Designing a helical minibinder against a Bacillales sporulation protein

A binder at this site had to cover greasy side chains while accommodating the charged and polar groups among them, which are costly to take out of water without a partner. The site lay on helices and a short terminal loop of a sporulation protein from Bacillales. All structures and outcomes here came from computation, and none was measured experimentally.

Target sequence: MDKTLGYLREILSNYNDGHNEGRQIYHKLSEGNFTSEGDFVRHLNQKEINFLNKILPNEINYAKEEQDEKRAHELNEVFELLY

Starting binder, 94 residues: SKKEAKRIIKVAKKFDVQIDKLVEEAENASDDEKEEVKEKVEIMLIKLKRLKEKIIKAIKKLEAKGDDEDLVDELKDYEELIHKKINVAKELLN

The predicted pose of the binder on its target:
Amino acid sequence: MDKTLGYLREILSNYNDGHNEGRQIYHKLSEGNFTSEGDFVRHLNQKEINFLNKILPNEINYAKEEQDEKRAHELNEVFELLY
Amino acid sequence: SKKEAKRIIKVAKKFDVQIDKLVEEAENASDDEKEEVKEKVEIMLIKLKRLKEKIIKAIKKLEAKGDDEDLVDELKDYEELIHKKINVAKELLN
């Protein structure tokens, strides 16, 4: 699994309860063999994209506050690809 | 670093297209659609601001090495474009 997608799957584990899109994306990441973030993003529907656009700004800020610059950088690259 | 700069430019081109589409959506939005469009613009503004920071850092890194003047000039052009698009996004939120 791509390192960037590993960070994404980790944060999504906190959204499994009460979030259909979070659970759906988590399963896609766990079951898919995506070669890149771009490949992964092309397999998301608009509801899943909207969900990630809503949660990623906060998750990136949280990573920065924890001084986890690598996580913040990798999550931001996913955020940049979302339409 | 040269690879990173080229990726930044590719992202900037995509954001330019995305904000232009959001302007059109905002112009055509019904009253029921305005809140959804506003949320999209807020997210786009965050993306634009973060990309501007990345462009500035990439310029500084390349200038320190003294290589790739043409790439630095291109990054400066995209910094200005992204700055203008940040202002466009802010206007849509008024």

The binder faced the target with two helices, the first carrying positions 4 to 18 and the second positions 43 to 57. Each round was compared with the baseline, the best design up to that point.

Round 1 made K14->R + F15->H in the first helix, where K14 had grazed the target's L81 and F15 had rested against its E80. Introducing the pair increased predicted affinity, and both were carried forward. R14 hydrogen-bonded to the target's L81 backbone, while H15 stayed against E80. Either the new bond or a more polar ring beside the acid may have helped.

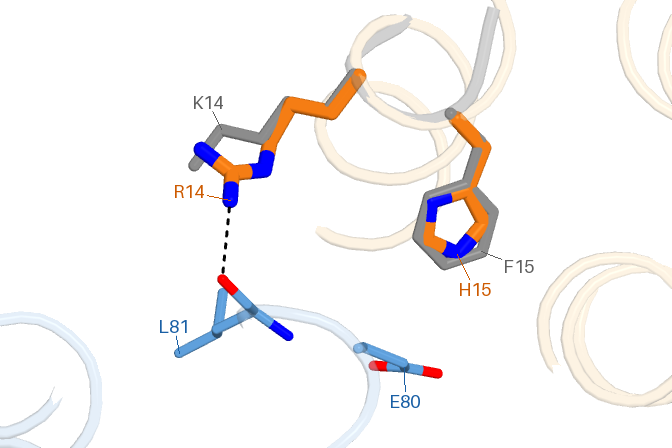
K14->R + F15->H near the target's E80 and L81, with old side chains gray, new ones orange and target residues blue. Only one of the repeated predictions is pictured each time, with dashes for its possible hydrogen bonds; the description keeps to bonds found in a majority of the models.

Round 2 made R50->F in the second helix. R50 had touched the target's I60 and F79 and hydrogen-bonded to N61, but sat near the positive K64. The variant's predicted affinity rose, making it the baseline. F50 lay against the target's I60, K64, N76 and F79, and the binder's E53 gained a salt bridge to K64. The ring probably filled a greasy patch while removing charge repulsion.

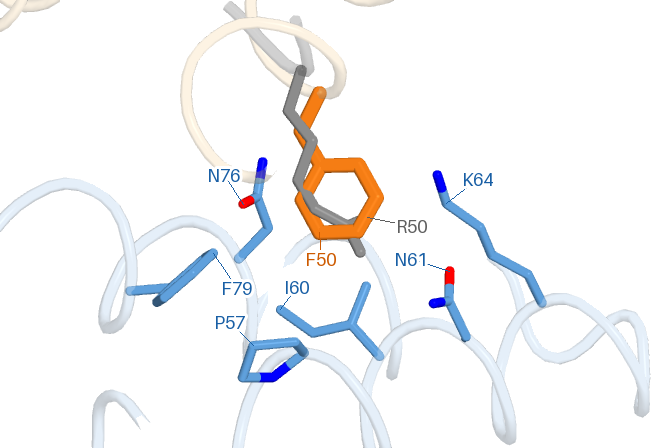
R50->F among the target's P57, I60, N61, K64, N76 and F79.

Round 3 made H15->W + I43->M, replacing residues that touched the target's E80, and its N53 and F79, respectively. Modelled binding deteriorated sharply. Both new side chains kept those partners, but the binder's V11 lost the target's E80 and R14 lost L81. Tryptophan may have crowded its neighbours, though methionine could share the blame.

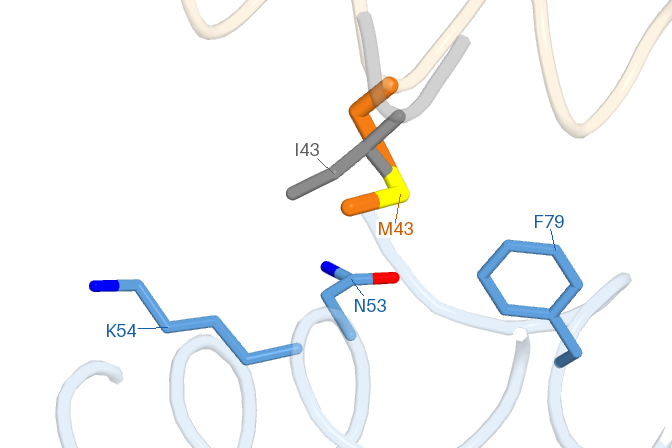
I43->M beside the target's N53, K54 and F79.

Round 4 made K47->V. The lysine had lain against the target's F79 and hydrogen-bonded to N53 and the backbone of F79 and L82. Introducing valine decreased predicted affinity. V47 still touched N53 and F79, but those bonds vanished and the binder shifted, suggesting that the lysine's amine had held it in register.

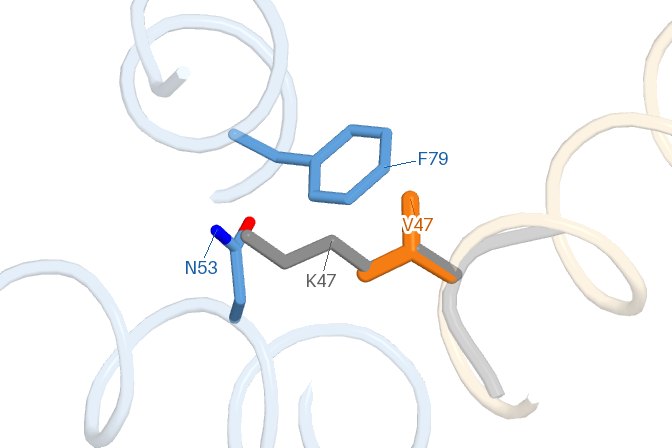
K47->V near the target's N53 and F79, with the old binder laid onto the new pose.

Round 5 made R14->M + H15->F. R14 had touched the target's L81 and bonded to the E80 and L81 backbone, while H15 lay against E80. The variant's predicted affinity stayed about level, and the baseline was kept. M14 retained contact with L81 and F15 with E80, so the arginine's hydrogen bonds seemed dispensable.

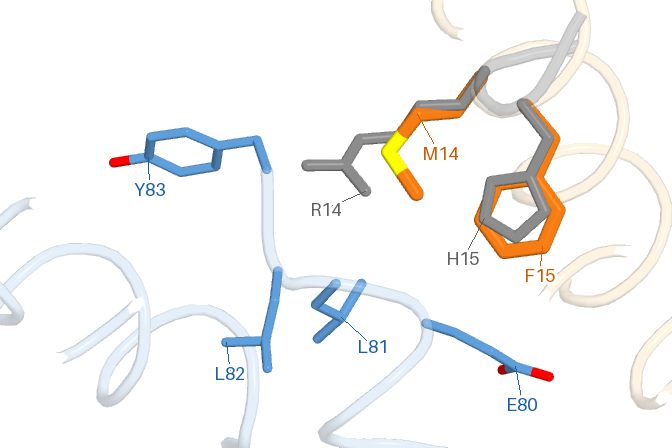
R14->M + H15->F beside the target's E80, L81, L82 and Y83.

Round 6 made F50->K, replacing the ring that met the target's I60, K64, N76 and F79. Modelled binding deteriorated. K50 rested only against F79 and brought positive charge back near K64, probably repeating the drawback of the original arginine.

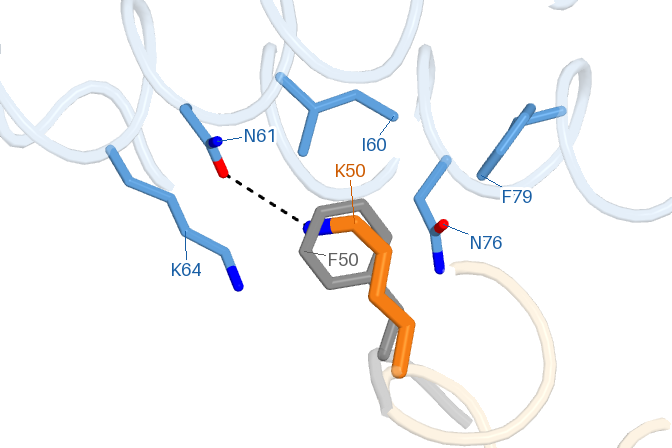
F50->K among the target's I60, N61, K64, N76 and F79.

Round 7 made I43->Q + K47->I. Both old residues had met the target's N53 and F79, and K47 had also bonded to L82. Introducing the pair greatly decreased predicted affinity, leaving no reliable placement of the binder. Losing the amine was a plausible cause, though a polar residue at 43 may have contributed.

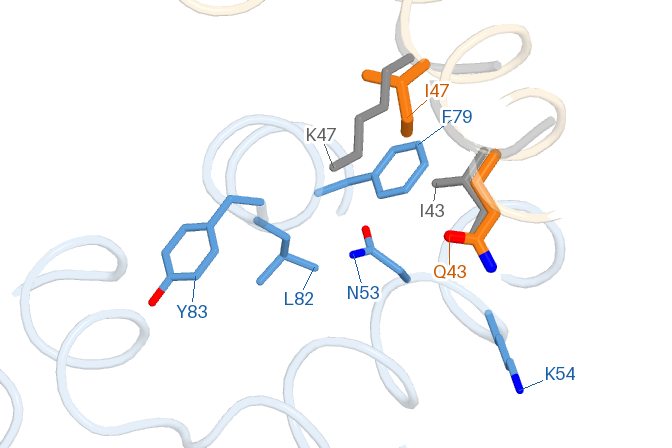
I43->Q + K47->I laid onto the earlier pose, near the target's N53, K54, F79, L82 and Y83.

Round 8 made R14->D + L51->R. R14 had bonded to the target's E80 and L81 backbone, and L51 had brushed E80. The variant's predicted affinity sank below the baseline's. D14 only skimmed the target's Y83, while R51 formed a salt bridge with E80. A short acid probably suited this acidic region poorly, but neither substitution was tested alone.

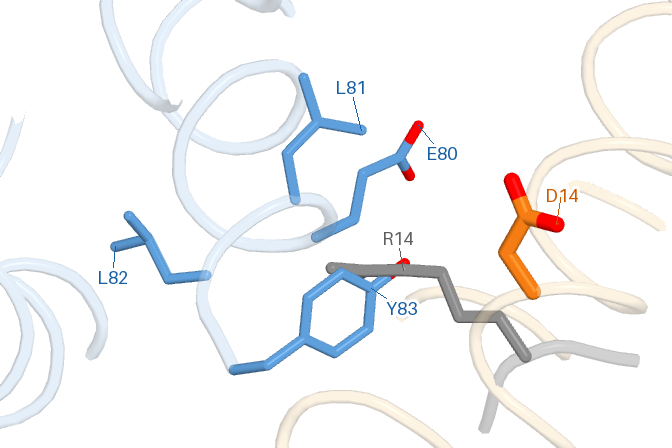
R14->D near the target's E80, L81, L82 and Y83.

Round 9 made R14->Y, again replacing the arginine bonded to the target's E80 and L81. Modelled binding held roughly steady, and arginine stayed. Y14 leaned on the target's L81 and Y83, and the binder's R7 and Q18 gained polar contacts, which together may have offset the lost bonds.

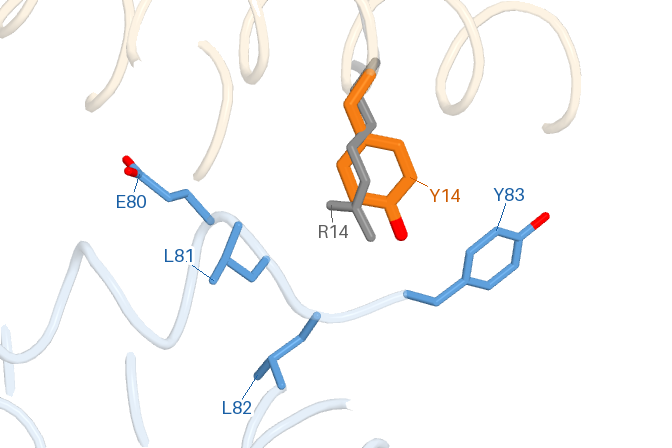
R14->Y beside the target's E80, L81, L82 and Y83.

Round 10 made V11->F, where valine had rested against the target's E80. Introducing the ring decreased predicted affinity. F11 touched both E80 and L81, so more contact was no guarantee of improvement. A bulky nonpolar group may have crowded the acid or screened it from water.

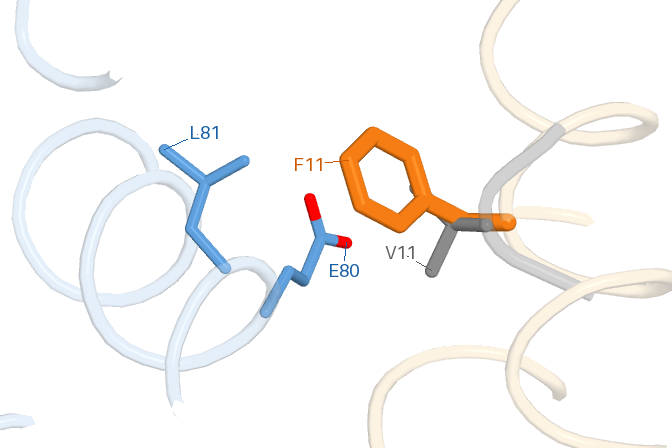
V11->F beside the target's E80 and L81.

Round 11 made F50->V + E53->K, replacing the ring on the target's I60 and F79 patch and the acid paired with its K64. The variant's predicted affinity sank far below the baseline's. V50 scarcely reached the target's N76, and K53 found no stable partner. Lost packing and the lost salt bridge probably both mattered.

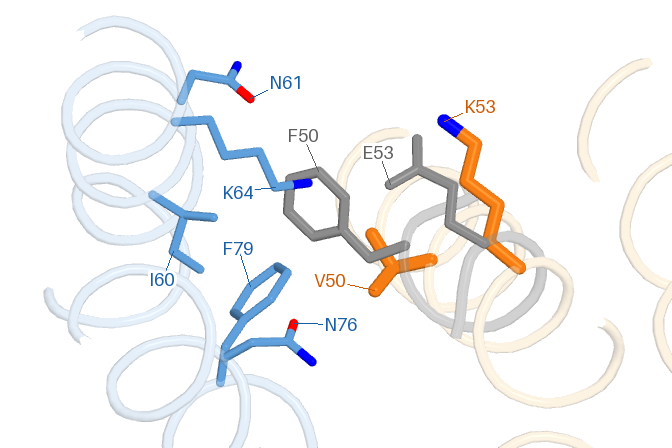
F50->V + E53->K near the target's I60, N61, K64, N76 and F79.

Round 12 made K47->E, where lysine had bonded to the target's N53, F79 and L82. Modelled binding deteriorated severely, and no dependable pose emerged. A carboxylate cannot donate hydrogen bonds and would likely repel the backbone oxygens there.

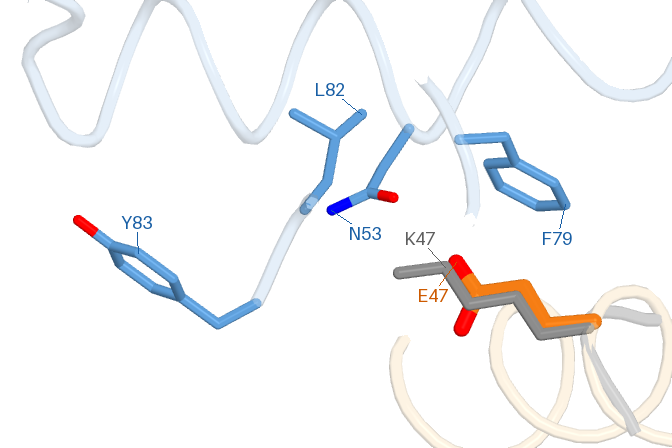
K47->E laid onto the earlier pose, near the target's N53, F79, L82 and Y83.

Round 13 made K47->N at the same hydrogen-bonding position. Introducing asparagine greatly decreased predicted affinity, and the binder's placement was again uncertain. Asparagine can donate hydrogen bonds, but it probably lacked the necessary reach and positive charge.

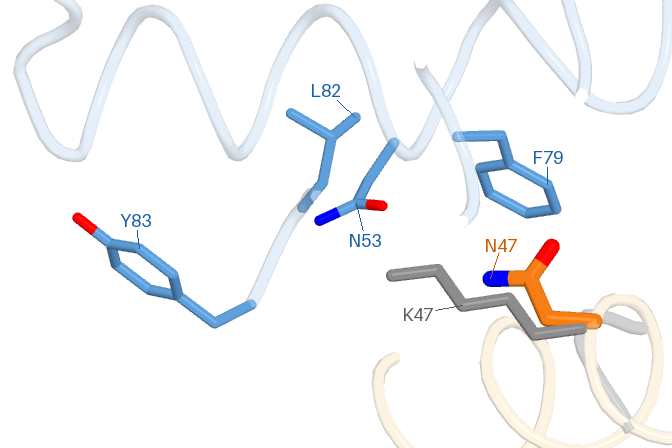
K47->N laid onto the earlier pose, near the target's N53, F79, L82 and Y83.

Round 14 made E4->V, where glutamate had only brushed the target's H73. The variant's predicted affinity stayed about level, and it was not kept. V4 made no lasting contact, consistent with a peripheral position that contributed little.

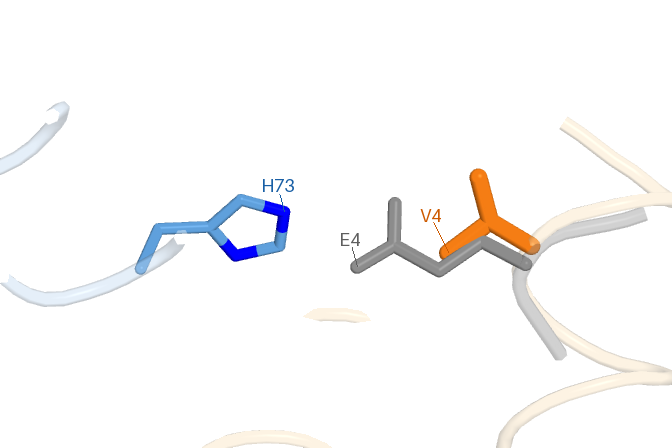
E4->V near the target's H73.

Round 15 made K47->W + F50->L, replacing the amine bonded to the target's N53, F79 and L82 and the ring beside its I60 and F79. Modelled binding deteriorated sharply, with no trustworthy pose. Losing the lysine might have been enough, so leucine could not be judged separately.

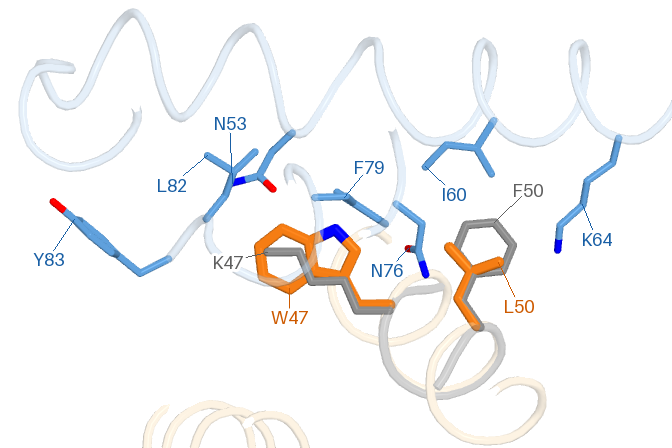
K47->W + F50->L laid onto the earlier pose, near the target's N53, I60, K64, N76, F79, L82 and Y83.

Round 16 made V11->A + K54->R. V11 had touched the target's E80, and K54 had formed salt bridges with E77 and E80. Introducing the pair increased predicted affinity, giving a new baseline. R54 kept both bridges and also lay against both acids, while A11 only grazed E80 and Y83. The binder's R7 traded its bridge with the target's E80 for one with E77, and E4 bonded to the target's H73. Arginine's broad charged group, alanine's smaller size, or both may have improved the fit.

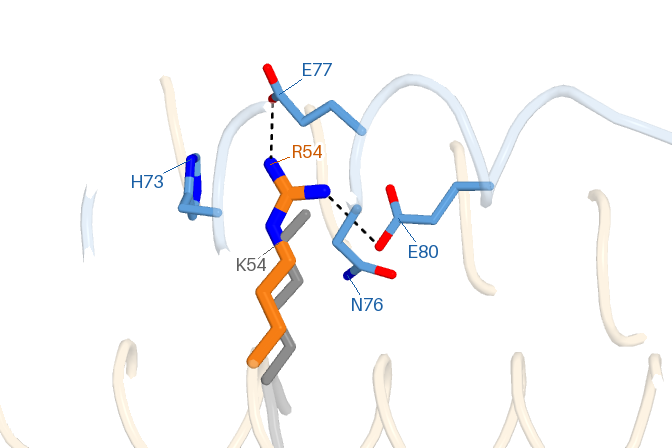
K54->R among the target's H73, N76, E77 and E80.

Round 17 made R7->H + K57->N, replacing residues salt-bridged to the target's E77 and E69, respectively. The variant's predicted affinity stayed about level, and the baseline stood. H7 skimmed the target's E77 and E80, N57 had no steady partner, and the binder's R54 gained a bond to the target's H73. The two bridges apparently added little, perhaps because water competed for them.

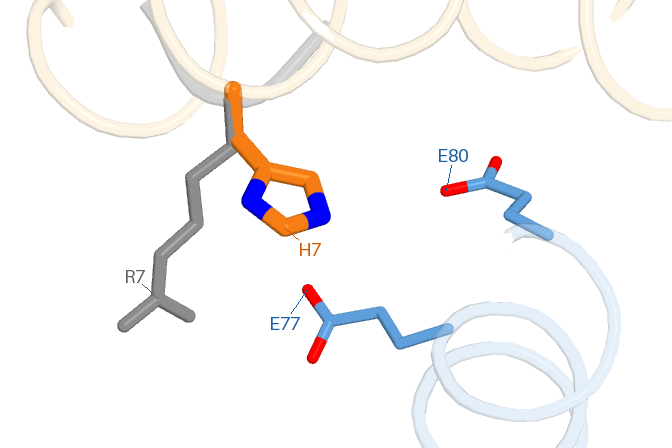
R7->H near the target's E77 and E80.

Round 18 made F50->K + E53->K, where F50 had met the target's I60, N76 and F79, and E53 had paired with its K64. Modelled binding deteriorated severely, without a credible pose. Two lysines facing K64 probably added repulsion to lost packing. The drop exceeded that of F50->K alone, hinting that E53 mattered, although the baselines differed.

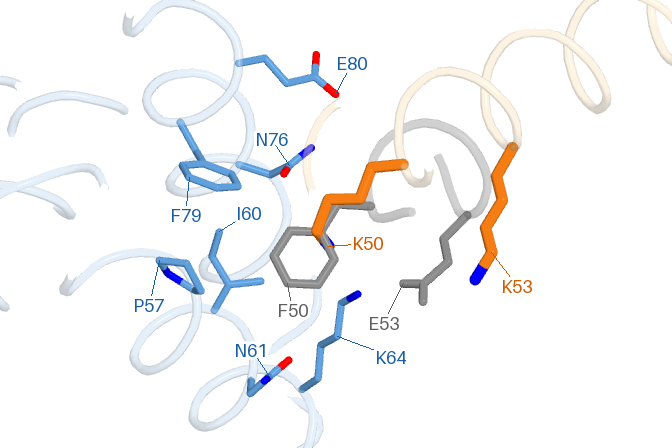
F50->K + E53->K laid near the target's P57, I60, N61, K64, N76, F79 and E80.

The best design came from round 16 and carried V11->A + K14->R + F15->H + R50->F + K54->R. Its interface was confidently modelled, and its predicted binding was far better than the starting binder's.

Final binder: SKKEAKRIIKAAKRHDVQIDKLVEEAENASDDEKEEVKEKVEIMLIKLKFLKERIIKAIKKLEAKGDDEDLVDELKDYEELIHKKINVAKELLN

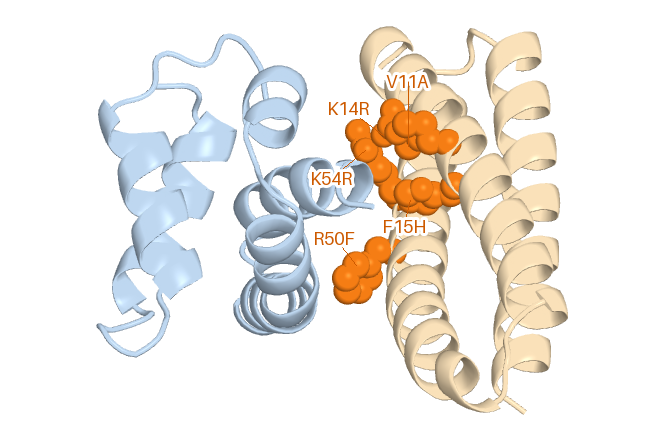
The final complex, with the target pale blue, the binder pale orange and side chains that differ from the start as orange spheres.

The predictions favored an interface carried by the binder's second helix. Position 47 needed lysine's long, positive hydrogen-bond donor for the target's N53 and the backbone of F79 and L82, and every variant replacing it fared worse. Position 50 favored phenylalanine against the target's I60 and F79, with the binder's I43 and I46 also covering F79. Charges were best matched by the binder's E53 facing the target's K64 and, on evidence from a paired change, R54 facing the target's E77 and E80.

The first helix was more forgiving. The predictions favored a small residue at 11, accepted arginine, methionine or tyrosine at 14, and placed H15 against the target's E80 and Y83. They argued against positive charge near the target's K64, bulk at binder position 11 and, less certainly, an acid at 14 or tryptophan at 15.